The target is the KHA domain of AKT5, a probable potassium channel from Arabidopsis thaliana. Its site spans a glutamate-rich helix, a short strand and nearby loops, with hydrophobic side chains among the charged ones.

Target sequence: VGGVYPARVTISGEASSSGKVVKLPDSLEELIEIGEKKLGFVATKILSREGAEIDDIRIIRDGDFLLLLKVS

The starting antibody Fv: VH: EVQLVESGGGLVQPGGSLRLSCAASGFTISDIYMNWVRQAPGKGLEWVGEIRTKAKSYTTHYAESVKGRFTISRDDSKNSLYLQMNSLKTEDTAVYYCARRPLLQTSSGLRSRALYPWGQGTTVTVSS VL: DIVMTQTPLSLSVTPGQPASISCKSSQSLVDSNGYTYFNWVLQKPGQSPQRLIYEAKYRSSGVPDRFSGSGSGTDFTLKISRVEAEDVGVYYCMQNLELPTFGQGTKLEIK

Backbone model:
């Protein structure tokens, strides 16, 4: 049985922050847009808490912590 | 709220010059490719040019129809994009929009994203 | 330059009926990782252009689910399952694989 509870993730601009819980969207583009609204900047890189790059929405799981960064 | 606001449009004679500005608010443009797109009266959208980021040495690219006459610049400290238009022709008459093209760094390289958002536009009329 | 060819260029639809717009690109818009550099843009009367569909299939925030995008490679389709009066405007396809280029636009009108 799929999807009794929609997946949720925590997003943050800082690894030390508790972040903000949001519904996991269907695309990385939408995740970045949610991050822009909640965090105030356009992320150019998405990392796991451990620093691994995330570039595919399909590998994100319920409860994940996602670090959204503005890196030049 | 994320916004782009163009200004500087007006009436100018053929051969004249005009400088357009685009002010961004609600985000910083420094890591984003910035674009100009125009639309002549009753016509479709035409890409005009793009300026890239500091990481790309601020390289610029132009549609052939404007090469050598138009210059795109940016001032990241003022969060602003500019279009200097010289040697204007009647066919340059259009509404000029700015639009951002954000980037995502991935393991396979830099991924550019869709033009979003667009400004409200500023009208340039080139007429004798 | 990547050429984007839209059909039809004009479409007149009775409210409640479906609409379909096609766009073909002169080269594949899908990279080796499966990312699709194809978008639909809507310009409503008197308004600036707005992103409608990105990555060929995802709706922008606020876009009703009666809009759907599909396609891959070089052939792309936008469908509206039931056209409403608010859907009038000009629909442009565009690519961002390299320097952006647009289709000619499809004007949607209510019959």

Numbering is sequential along each chain. Binder residues carry the label VH or VL, and all others belong to the target. Every structure and binding effect here is computed rather than measured. Each variant is built on, and compared with, the best design so far, called the template.

Problem: VH R101, in CDR-H3, makes no lasting contact with the target. What does VH R101P do?

Solution: It underperforms badly in silico. The complex can no longer be placed with confidence. Proline restricts the backbone and may distort the loop, but no contact explains the loss.

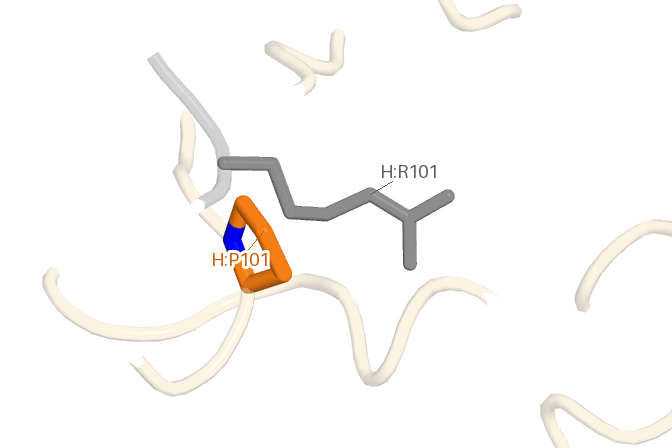
VH R101P, with the old side chain gray and the new one orange; target residues, blue in other close-ups, are too distant to appear. Only one of the repeated predictions is pictured each time, with dashes for its possible hydrogen bonds; the text follows the consensus of the predictions, so the two can differ.

Problem: VH R111, also in CDR-H3, only grazes L28 and D55. How does VH R111Y fare?

Solution: By the model, it is far less likely to bind, and no reliable binding arrangement emerges. Arginine's charge may matter near this acidic surface even without close contact.

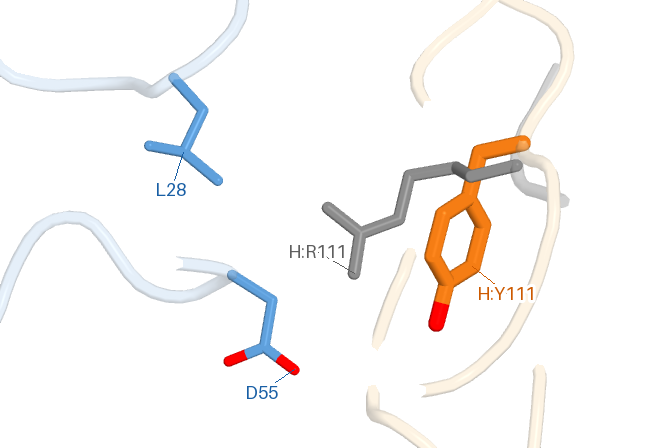
VH R111Y beside target L28 and D55.

Problem: VH F27, in CDR-H1, lightly touches E36 and V42. What follows from VH F27M?

Solution: This variant is inferior by the score. Methionine keeps those faint contacts, but K70 loses its hydrogen bonds with VH T28 and VH S30 and its salt bridge with VH D31. The substitution probably shifts CDR-H1.

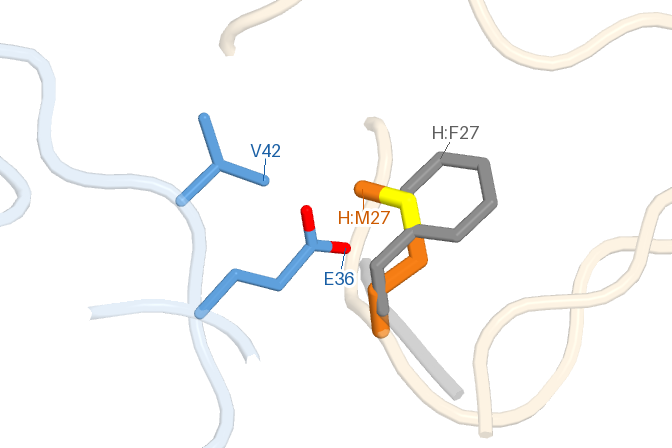
VH F27M with target E36 and V42.

Problem: VH L104, in CDR-H3, rests against target I32 and I46. What is the effect of VH L104F?

Solution: It outperforms the template in silico and replaces it. Phenylalanine keeps both contacts and adds L28, T44, K45 and D55. The larger ring seems to fill the space between helix and strand, outweighing the lost hydrogen bonds from VH S30 to K70 and VH S107 to E53.

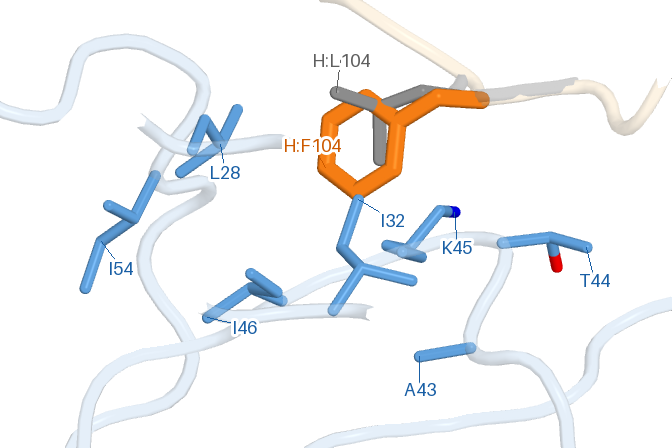
VH L104F among target L28, I32, T44, K45 and I46.

Problem: VH T106, in CDR-H3, lies against D55. How does VH T106H compare?

Solution: The model rates it less likely to bind. Histidine adds hydrogen bonds to the side chain and backbone of D55, but VH F104 loses L28 and VH T28 loses its bond to K70. The local gain may come at the expense of the wider fit.

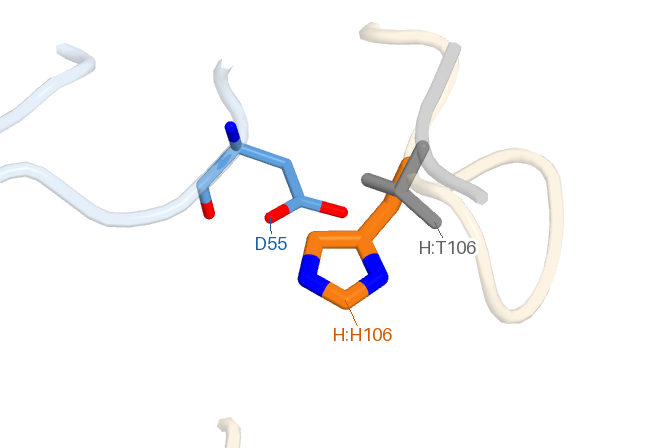
VH T106H next to target D55.

Problem: VH P102, in CDR-H3, just brushes V42. What happens with VH P102W?

Solution: The result is far inferior by the score, with no dependable model of the complex. Tryptophan may be too bulky here, or the loop may need proline's rigidity.

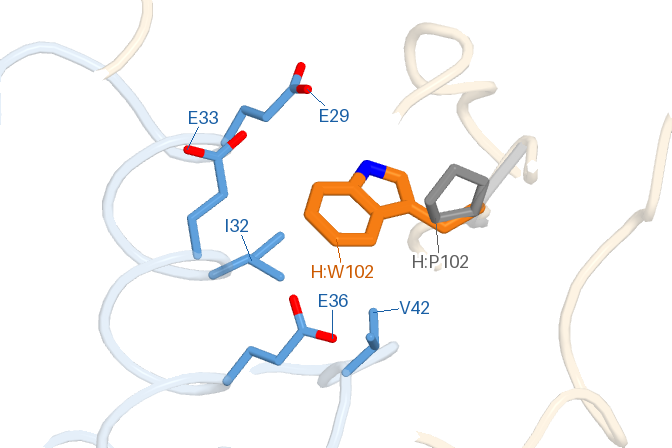
VH P102W with target E29, I32, E33, E36 and V42.

Problem: VH F27 now grazes only E36. What does VH F27R change?

Solution: It ties with the template in silico and is not kept. Arginine forms a salt bridge and a backbone hydrogen bond with E36 and touches G40, while VH T28 loses its bond to K70. These changes plausibly cancel. Unlike methionine, arginine leaves the VH D31 salt bridge intact.

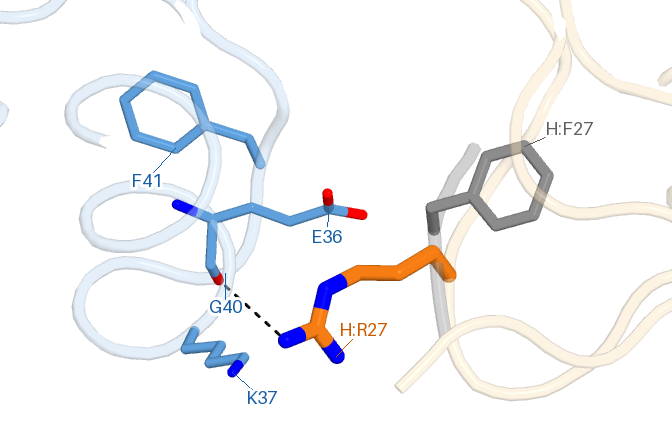
VH F27R near target E36, K37, G40 and F41.

Problem: VL Y54, a framework residue, hydrogen-bonds to S27 and leans on E29. How does VL Y54H perform?

Solution: It is more likely to bind, by the model, and becomes the template. Histidine preserves both interactions and also reaches E30. Its smaller polar ring may sit more comfortably at the acidic start of the helix.

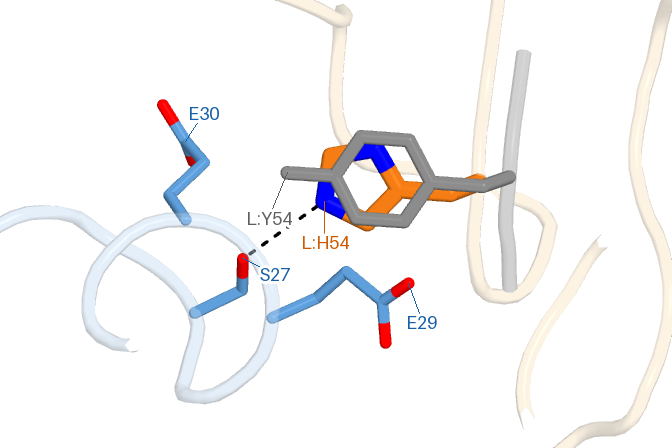
VL Y54H beside target S27, E29 and E30.

Problem: VH D31, in CDR-H1, forms a salt bridge with K70. What comes of VH D31Y?

Solution: This variant slightly underperforms in silico. Tyrosine lies against V42, T44 and K70 and hydrogen-bonds to the V42 backbone. These contacts appear to repay most of the cost of losing the charge pair.

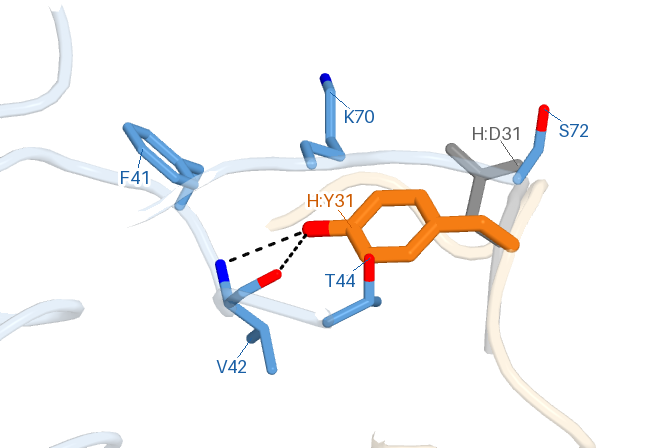
VH D31Y with target V42, T44 and K70.

Problem: VH S107, in CDR-H3, hydrogen-bonds to D55 through both backbone and side chain. What does VH S107P do?

Solution: By the score it is about level, so the template stays. Proline cannot donate either bond and instead rests on E53 and D55. New hydrogen bonds elsewhere, including those from VH D31 and VH Q105 to S72, may compensate.

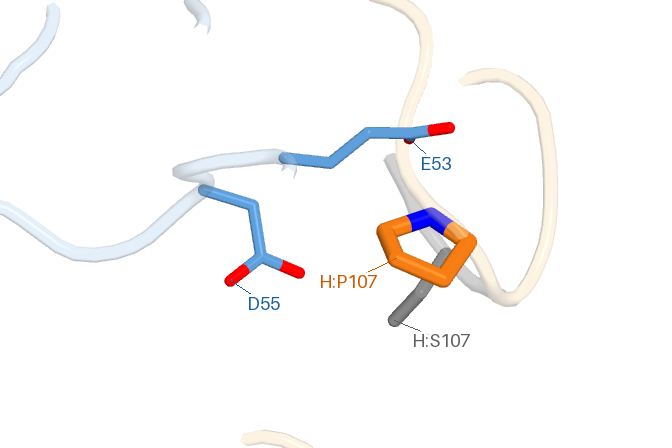
VH S107P near target E53 and D55.

Problem: VH R113, in CDR-H3, contacts target E29 and I32 and forms a salt bridge with E29. How does VH R113F fare?

Solution: It is slightly superior by the score and is carried forward. Phenylalanine gives up the salt bridge but keeps the packing. Meanwhile VH Y116 gains a hydrogen bond to E33, VH I32 meets V42, and VL E55 no longer sits near the like-charged E29. Together these changes probably just outweigh the lost bridge.

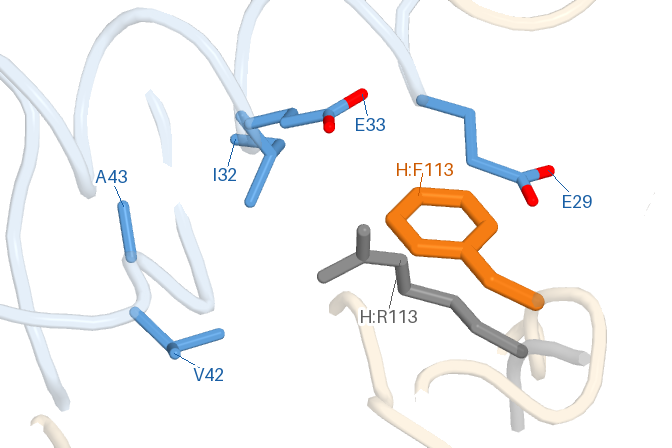
VH R113F with target E29, I32 and E33.

Problem: VH F104 nestles among target L28, I32, T44, K45, I46 and D55. What follows from VH F104H?

Solution: Binding becomes less likely, by the model. Histidine only skims its neighbours, and both it and VH F113 are out of contact with target I32. A smaller, more polar ring apparently suits this partly hydrophobic patch poorly.

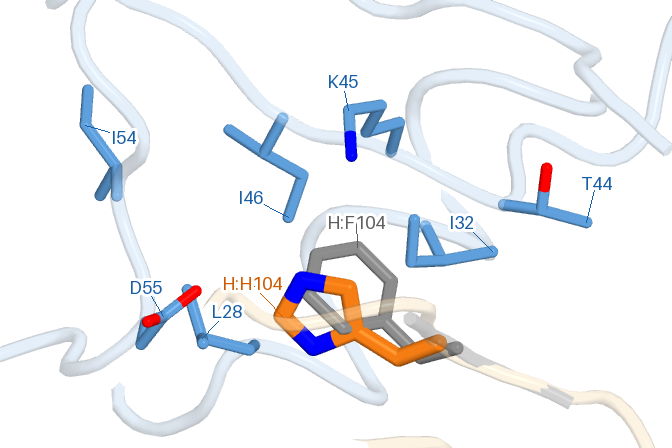
VH F104H among target L28, I32, T44, K45, I46 and D55.

Problem: VH F113 lies across target E29 and I32. What is the effect of VH F113L?

Solution: It underperforms in silico. Leucine touches only E29, the bond from VH Y116 to E33 disappears, and VL E55 is again close to E29. Arginine and phenylalanine can both extend to target I32, which suggests that reach matters more than hydrophobicity alone.

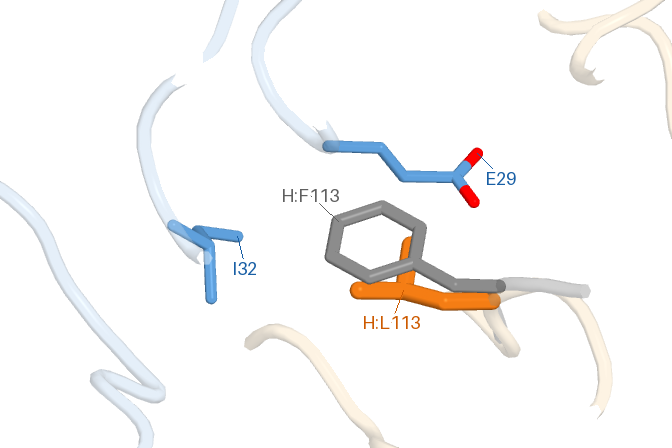
VH F113L beside target E29 and I32.

Problem: VH A114, in CDR-H3, hydrogen-bonds to E29 through its backbone. How does VH A114Y compare?

Solution: The score marks it as inferior. Tyrosine touches E29 and bonds to E33, but the backbone bond goes, as do the bond from VH Y116 to E33 and the salt bridge from VH D31 to K70. The added bulk probably displaces existing interactions.

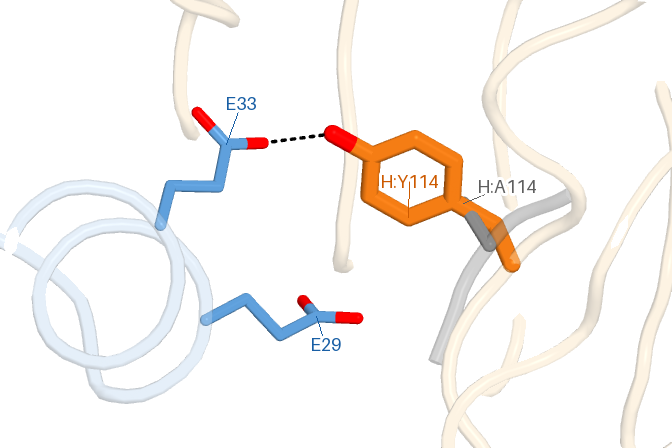
VH A114Y near target E29 and E33.

Problem: VH R111 still makes only glancing contact with L28 and D55. What happens with VH R111S?

Solution: It underperforms by a wide margin in silico. Serine has no stable contact, and the interface rearranges: VH F113 and VL Y35 meet L28, while VH V2, VH T28 and VH I32 lose their partners. Since a large and a small replacement both fare poorly, arginine may supply needed charge or support the loop's shape.

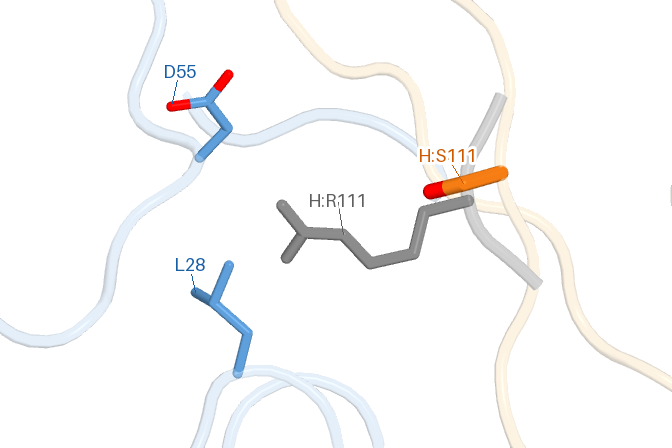
VH R111S with target L28 and D55.

The best design overall is VH L104F + VL Y54H + VH R113F. It far outperforms the starting design in silico, and its interface is predicted with moderate confidence.

Final sequence: VH: EVQLVESGGGLVQPGGSLRLSCAASGFTISDIYMNWVRQAPGKGLEWVGEIRTKAKSYTTHYAESVKGRFTISRDDSKNSLYLQMNSLKTEDTAVYYCARRPLFQTSSGLRSFALYPWGQGTTVTVSS VL: DIVMTQTPLSLSVTPGQPASISCKSSQSLVDSNGYTYFNWVLQKPGQSPQRLIHEAKYRSSGVPDRFSGSGSGTDFTLKISRVEAEDVGVYYCMQNLELPTFGQGTKLEIK

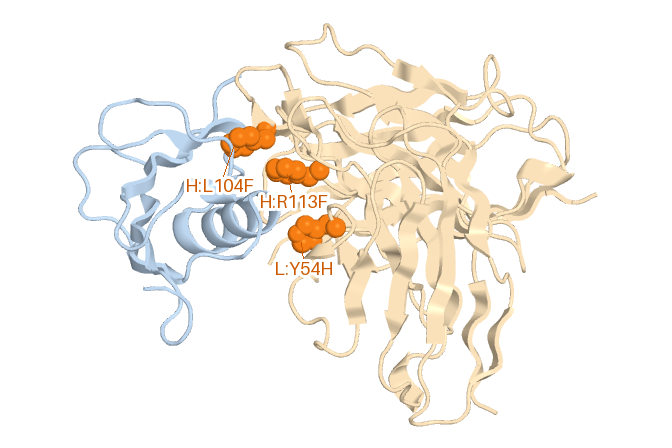
The final complex, with the target pale blue, the binder pale orange and side chains that differ from the start as orange spheres.

Against this target, the predictions favor a CDR-H3 with a large hydrophobic ring at VH 104, among target L28, I32 and I46, and another at VH 113, spanning target E29 and I32. Histidine at VL 54 suits S27, E29 and E30. Polar partners surround this core: VH R100 for E36, VL R51 and VH Y116 for E33, VL Y35 and the VH A114 backbone for E29, and VH T28 and VH D31 for K70. The backbones of VH Q105 and VH S107 bond to T44 and D55, respectively.

The predictions also favor keeping VH R101, VH P102 and VH R111, although they hardly touch the target. They argue against shrinking the side chains at VH 104 and VH 113, placing a bulky one at VH 114, and adding local hydrogen bonds at the cost of established contacts.